# Fitting a helical minibinder to the β-sheet of a cyclodiphosphate synthase

An exposed β-sheet offers a binder few handholds: most backbone groups are paired with each other, and greasy side chains lie beside polar and charged ones that are costly to strip of water. That is the problem at this site on 2-C-methyl-D-erythritol 2,4-cyclodiphosphate synthase from a Marinimicrobia bacterium, here faced by a two-helix binder of 64 residues.

Target sequence: MYRIGQGIDFHQLVENVPLIIGNVTIPFHKGSEGHSDGDVLFHALTDAIFGSIGAGDLGFHFPSTSSKWKDADSTIFLKYAVKMLKDKKYKIVNTDSTIILQKPKISAYIPKIKKKISQITDCNNVSIKSTTTDYLGFVGNSMGICAISNVLICKDS

Starting binder: SREAILEAAAENLRSVERLRRATEREGGLSPEIIDEMVESIARILLQNGFSAEEVRDVVRREAQ

Predicted starting complex, target first:
Amino acid sequence: MYRIGQGIDFHQLVENVPLIIGNVTIPFHKGSEGHSDGDVLFHALTDAIFGSIGAGDLGFHFPSTSSKWKDADSTIFLKYAVKMLKDKKYKIVNTDSTIILQKPKISAYIPKIKKKISQITDCNNVSIKSTTTDYLGFVGNSMGICAISNVLICKDS
Amino acid sequence: SREAILEAAAENLRSVERLRRATEREGGLSPEIIDEMVESIARILLQNGFSAEEVRDVVRREAQ
């Protein structure tokens, strides 16, 4: 049995906050604001995994109203989703993610991000693309960042 | 099986199209973001051995 899950996440970019994407700190004067470390990619991927097994979303499992997750490393969220998926006897066949931001250019960091995802998901078929915006407004003015993730899963035989 | 992967993709494409229609009525996500959601599903299929023609056919079919 095969399933696809999709996740999308947005974060506001603010001055003097670290920019963390895929558990990699990227040099920039702005970063993602939020209760966790603001990792838009890991949030989208976590939601994709939850969606693929019908387990709700990130906010259901890690409520922002709980101080327990304040400033949390988003690897915690992704590892939890992967464990739940494995407990249900699914494995990840491949992932595909798009990171949408105006600046900075992140292409040089994509190999390290792929490695982090592969290590956490036990999946070597990780595709990541970054794009700037033809999308005027929030993302195009460097006020925000968006990630879209899809995951294909299969039932372990 | 190839059929099972194709059906999983088709189900998700139908969901994205429902979202597109909802955002046309109520606002929300930009059309460009919706298009990227479709393209990401298409890339999953290409990465799993489907031809460009097969991918175009399922995307077109589910957009109707």

All structures and effects on binding described here are computed, not measured. Each step mutates the baseline, meaning the best design so far.

## Step 1: Met37 to His

Met37, on the binder's second helix, lies against target Gln6 and Ile148, and its backbone hydrogen-bonds to Gln6. Once histidine is introduced, the predicted interaction weakens. The ring touches both residues, but the backbone bond goes, as does the hold of binder Glu36 on target Thr98. A rigid, polar ring probably fits less well than flexible methionine.

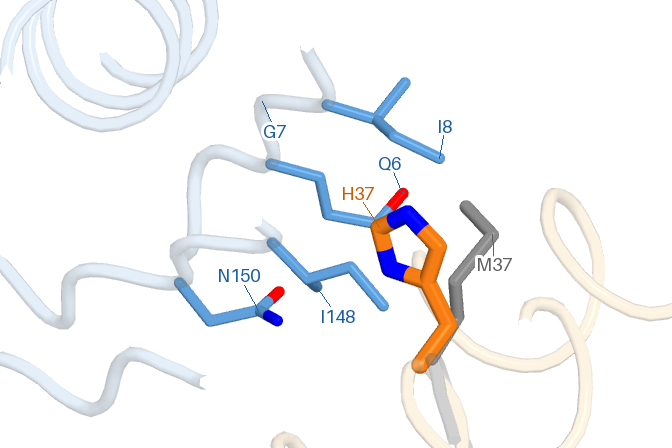
Met37 to His near target Gln6 and Ile148, with the old side chain gray, the new one orange and target residues blue. Only one of the repeated predictions is pictured each time, with dashes for its possible hydrogen bonds; some don't hold up in repeat predictions, and the text doesn't count them.

## Step 2: Met37 to Ala

This mutation trims the same methionine, over target Gln6 and Ile148, to a methyl group. Binding is expected to decrease relative to the baseline. The variant cannot be placed reliably, but both replacements suggest that a long nonpolar side chain is useful here. Met37 stays.

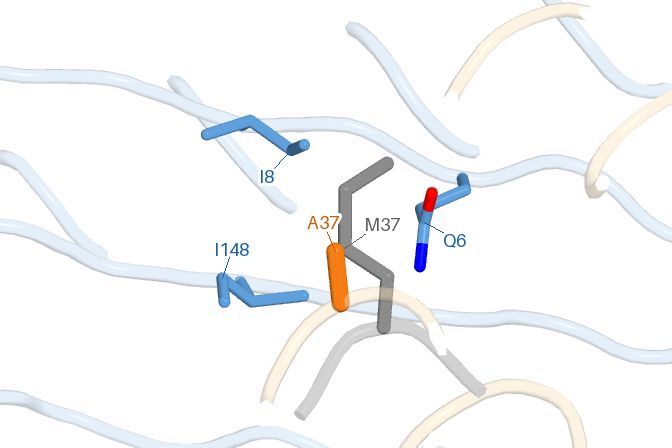
Met37 to Ala, with target Gln6, Ile8 and Ile148.

## Step 3: Asn12 to Gln

Asn12, on the binder's first helix, touches target Ile4 and hydrogen-bonds to its backbone. With glutamine, predicted affinity is much higher, and this becomes the baseline. Gln12 still touches Ile4 but now reaches target Gln6 and hydrogen-bonds there instead. That reach may help, though simply replacing asparagine, a poor helix former, could matter more.

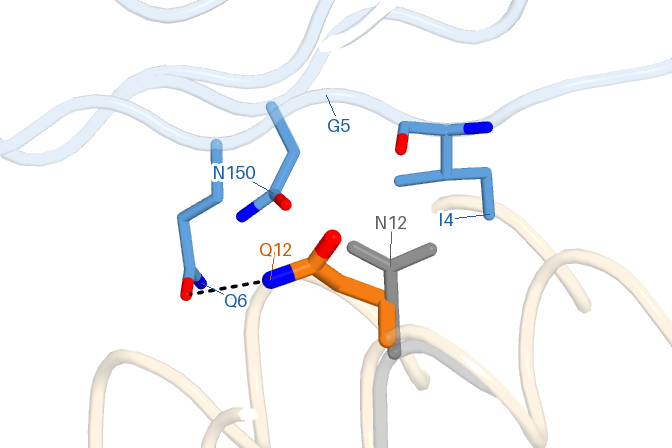
Asn12 to Gln, with target Ile4, Gly5 and Gln6.

## Step 4: Ala9 to Leu, Ser30 to Ile, Glu36 to Val

Binder Ala9 grazes target Ile4 from the first helix, and loop residue Ser30 has no lasting contact. Glu36, on the second helix, pairs with target Lys129, hydrogen-bonds to Thr98 and touches Ile148. Together the mutations are a large predicted loss for binding.

Leu9 meets target Ile4, Ile30 stays free, and Val36 trades the polar bonds for packing against target Thr98, Ile100 and Ile148. Binder Leu29 moves from target Ile8 and Phe10 to Thr133 and Phe138. The binder seems to shift, though this step cannot say which mutation is responsible.

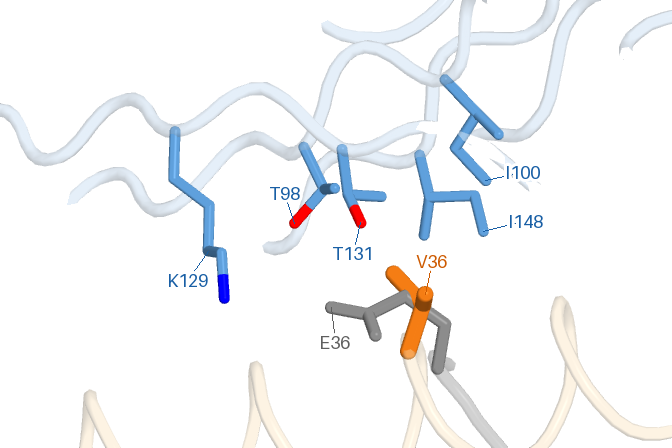
Glu36 to Val, with target Thr98, Ile100, Lys129 and Ile148.

## Step 5: Gln12 to Ala, Gln47 to His, Ala63 to Ser

Binder Gln12 contacts target Ile4 and Gln6, Gln47 on the second helix hydrogen-bonds to target Asn94, and Ala63 has no steady partner. The computed verdict is an improved binder, and all three mutations carry forward.

Ala12 keeps only the Ile4 contact, His47 skims the surface, Ser63 stays free, and binder Met37 loses its backbone bond. These contacts do not explain the gain.

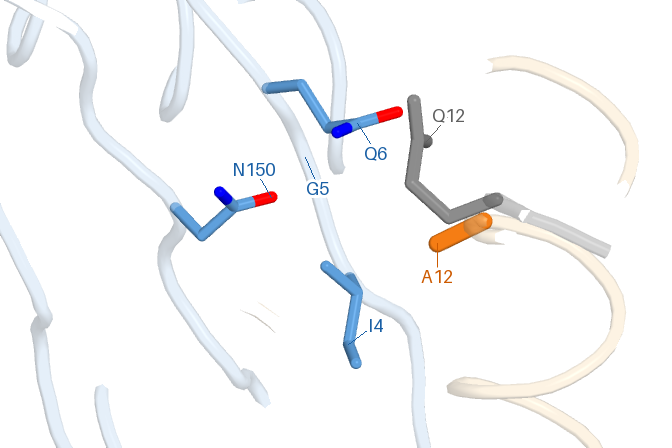
Gln12 to Ala, with target Ile4 and Gln6.

## Step 6: Ala9 to Phe

Binder Ala9 only brushes target Ile4. Once phenylalanine is introduced, the modelled interaction weakens sharply. The ring gains no real packing, and binder Leu29 leaves target Ile8, although binder Glu39 picks up a salt bridge to target Lys129. Bulk here may disturb how the helices sit.

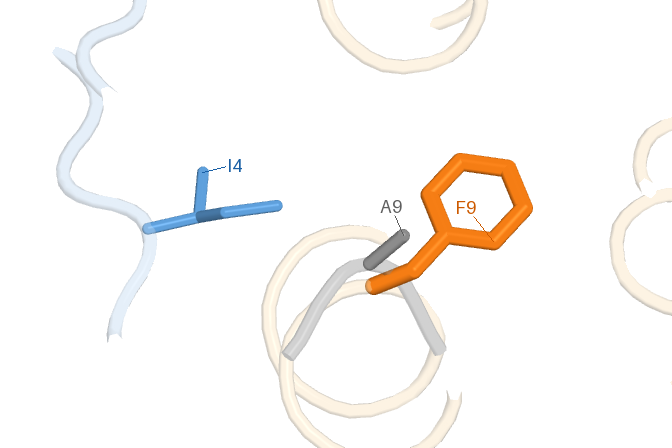
Ala9 to Phe beside target Ile4.

## Step 7: Ala9 to Leu

Leucine now replaces the same alanine beside target Ile4, with no accompanying mutations. Binding is expected to fall far below the baseline, and no reliable bound arrangement emerges. Position 9 appears to need a small residue, which could also account for step 4.

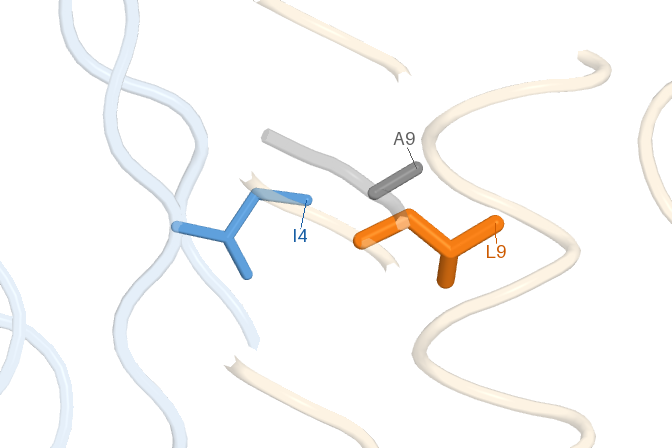
Ala9 to Leu beside target Ile4.

## Step 8: Ile5 to Leu

Ile5, early in the binder's first helix, rests on target Tyr2. The leucine variant has lower predicted affinity. Leu5 keeps Tyr2 and adds target Leu152, while binder Ala4 loses Tyr2. The different branching perhaps unseats this end of the helix.

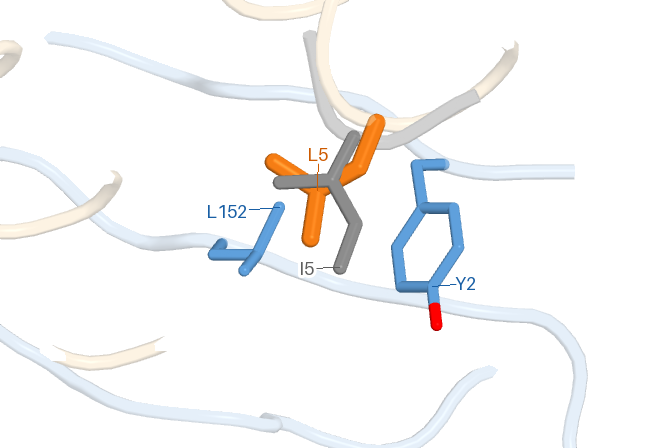
Ile5 to Leu, with target Tyr2 and Leu152.

## Step 9: Leu29 to Tyr, Glu36 to Asn, Ile44 to Tyr

Leu29, in the binder's loop, covers target Ile8 and Phe10, and Glu36 pairs with target Lys129. Ile44, on the second helix, sits against target Asn94, Asp96, Asn150 and Leu152. The combination is a heavy predicted loss, with no trustworthy placement. Two tyrosines may be too bulky for these aliphatic positions, but their effects cannot be separated from that of Asn36.

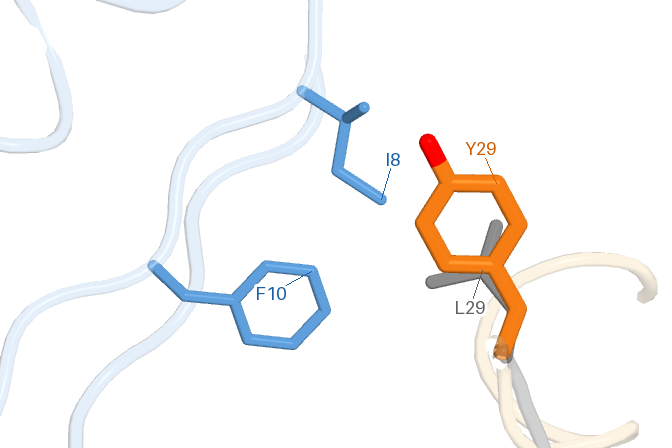
Leu29 to Tyr laid onto the earlier design's pose, with target Ile8 and Phe10.

## Step 10: Ile5 to Lys, Ala9 to Met, Val16 to Gln

Along the binder's first helix, Ile5 contacts target Tyr2, while Ala9 and Val16 graze target Ile4 and Gln6 respectively. The computed verdict is a severely impaired binder. Its placement is too uncertain to read, but charge at a nonpolar contact and bulk at position 9 are both plausible causes.

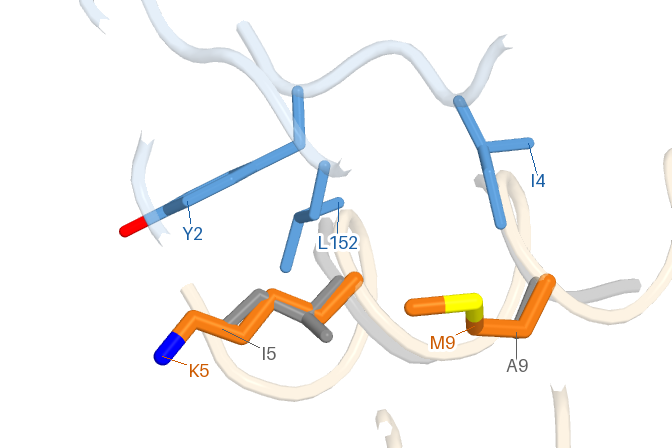
Ile5 to Lys and Ala9 to Met, with target Tyr2, Ile4 and Leu152.

## Step 11: Ala4 to Ile

Binder Ala4 leans on target Tyr2. Once isoleucine is introduced, the predicted interaction weakens. The larger side chain still touches Tyr2, so the contacts give no clear reason; a β-branched residue may suit this first helical turn less well.

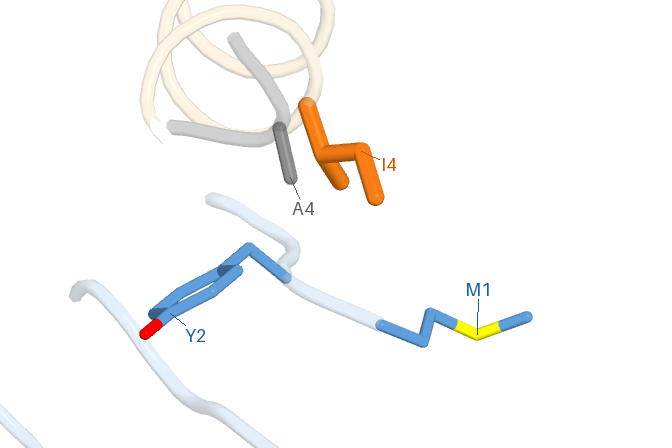
Binder Ala4 to Ile, with target Met1 and Tyr2.

## Step 12: Ser1 to Gly

The binder's terminal Ser1 scarcely reaches target Tyr2. With glycine, binding is expected to stay about level with the baseline. The contact remains marginal, suggesting that the hydroxyl contributes little. Serine is retained.

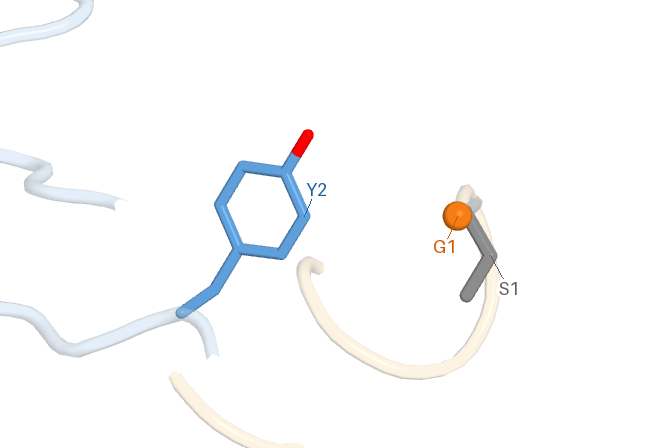
Ser1 to Gly beside target Tyr2.

## Step 13: Val16 to Ile, Glu36 to Arg, Arg43 to Leu

Binder Val16 brushes target Gln6, and Glu36 pairs with target Lys129. Arg43, on the second helix, forms a salt bridge with target Asp96 and a hydrogen bond to Thr98. Predicted affinity for this variant is much lower.

Ile16 settles against target Gln6, Arg36 hydrogen-bonds to target Thr131, and Leu43 lies over target Asp96 and Lys129. Both salt bridges are gone, and covering those charges with hydrocarbon is probably costly.

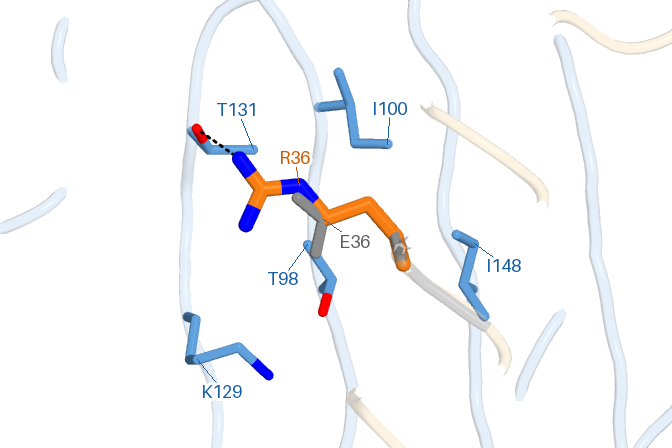
Glu36 to Arg, with target Ile100, Lys129 and Thr131.

## Step 14: Arg43 to His

Binder Arg43 bonds to target Asp96 and Thr98 despite the nearby positive charge of Lys129. Mutating it alone to histidine is a predicted loss for binding. His43 hardly reaches Asp96 and makes neither bond, presumably because it is shorter and largely uncharged.

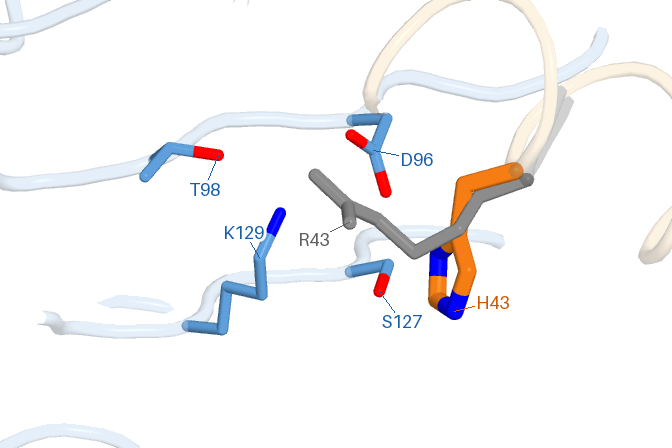
Arg43 to His, with target Asp96, Thr98 and Lys129.

## Step 15: Ala4 to Gly, Thr23 to Ser, Glu36 to Leu

Binder Ala4 touches target Tyr2, Thr23 on the first helix has no stable contact, and Glu36 pairs with target Lys129. The modelled verdict is a better binder, which becomes the baseline.

Leu36 gives up the salt bridge to lie on target Ile100 and Thr131. Gly4 nearly loses Tyr2, but the backbone of binder Ser1 now bonds to that tyrosine, and binder Ile5 reaches target Leu152. Nonpolar packing at position 36 and a reseated first helix may both contribute, but neither is tested alone.

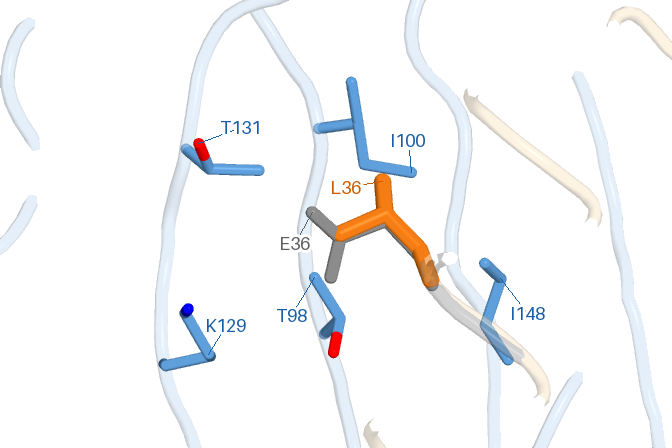
Glu36 to Leu, with target Ile100, Lys129 and Thr131.

## Step 16: Ala12 to Gln

Binder Ala12 sits on target Ile4. Once glutamine is restored, the predicted interaction is essentially unaltered, so alanine stays. Binder Gln12 and Met37 regain target Gln6, while Ser1 loses its backbone bond. Since alanine and glutamine serve about equally, the gain in step 3 may owe most to removing asparagine.

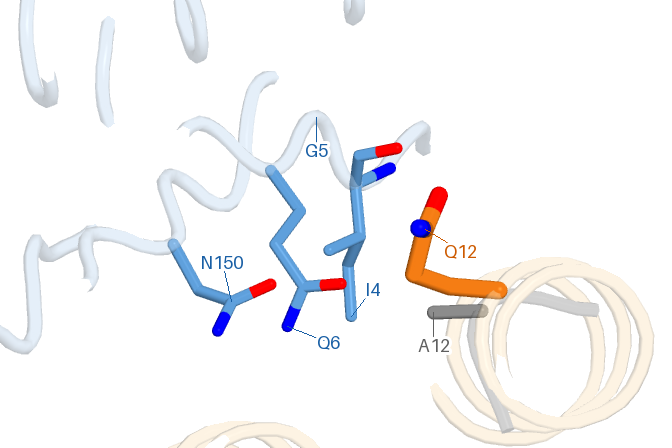
Ala12 to Gln, with target Ile4 and Gln6.

## Step 17: Ile41 to Val

Ile41, on the binder's second helix, lightly touches target Ile4, Gln6 and Asn150. With valine, binding is expected to remain near the baseline. The same glancing contacts persist, so the extra carbon seems unimportant. Isoleucine is kept.

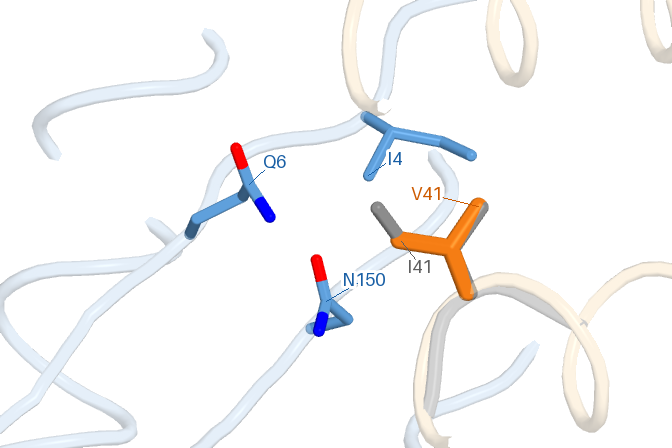
Ile41 to Val, with target Ile4, Gln6 and Asn150.

## Step 18: Arg43 to Asp, Ile44 to Phe, Ser63 to Ala

Binder Arg43 bonds to target Asp96 and Thr98, Ile44 covers the patch around target Asn150 and Leu152, and Ser63 has no regular contact. The variant's computed affinity is far lower.

Phe44 spreads further, to target Ile4, Thr95 and Val151, and Ala63 stays free. Asp43 loses arginine's bonds and brings negative charge near target Asp96. That reversal is a likely cause, though the ring may also displace the binder, whose Leu29 and Leu36 both lose packing.

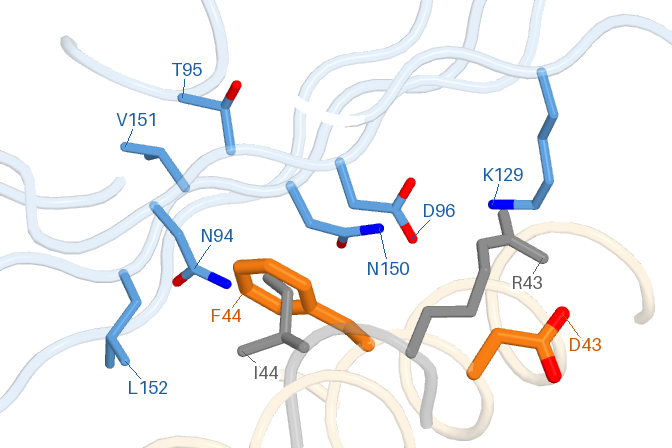
Ile44 to Phe and Arg43 to Asp, with target Asp96, Lys129, Asn150 and Leu152.

## Step 19: Leu36 to Ile

Binder Leu36 rests on target Ile100 and Thr131. The mutation is predicted to be about neutral for binding, and leucine stays. Ile36 keeps Ile100 and exchanges Thr131 for target Thr98 and Ile148, suggesting that this patch accepts either aliphatic shape.

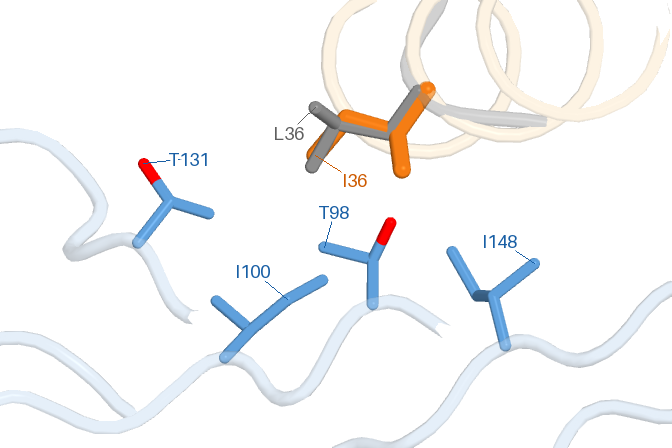
Leu36 to Ile, with target Thr98, Ile100, Thr131 and Ile148.

## The resulting design

The best design comes from step 15 and is predicted to bind far better than the start, with a confidently modelled interface. It differs by Gly4, Ala12, Ser23, Leu36, His47 and Ser63.

Final binder: SREGILEAAAEALRSVERLRRASEREGGLSPEIIDLMVESIARILLHNGFSAEEVRDVVRRESQ

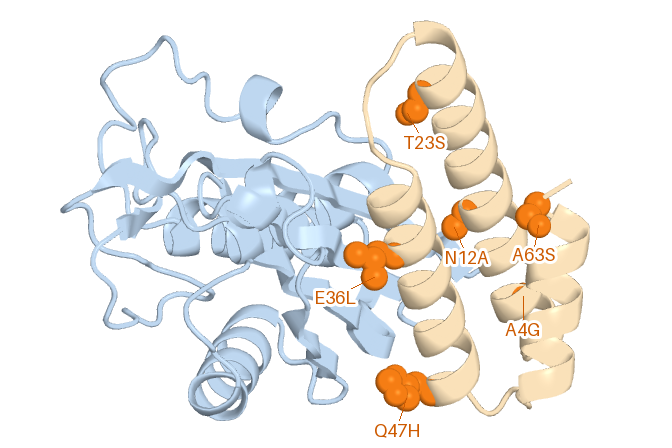
The final complex, with the target pale blue, the binder pale orange and side chains that differ from the start as orange spheres.

## What this target wants from a binder

On the first helix, the predictions favor isoleucine at position 5, against target Tyr2 and Leu152, flanked by small residues at 4 and 9. Position 12, over target Ile4, takes alanine or glutamine.

On the second helix, they favor Met37 over target Ile148 and Arg43 reaching target Asp96 and Thr98. Leucine or isoleucine suits position 36, beside target Ile100, although its advantage over glutamate is never isolated.

The modelled interface also rests on binder Leu29, against target Ile8 and Phe10, and binder Ile44, against target Asn150 and Leu152. Binder Ala8 adds packing, and Ser40 and Asn48 add hydrogen bonds, but these three are untested by mutation.

The predictions argue against bulk at position 9, asparagine at 12, and giving up Met37 or Arg43. Aromatic residues at 29 and 44 are suspect too, though seen only in combinations. The favored binder lays compact nonpolar side chains on the sheet and keeps a long, positively charged partner for target Asp96.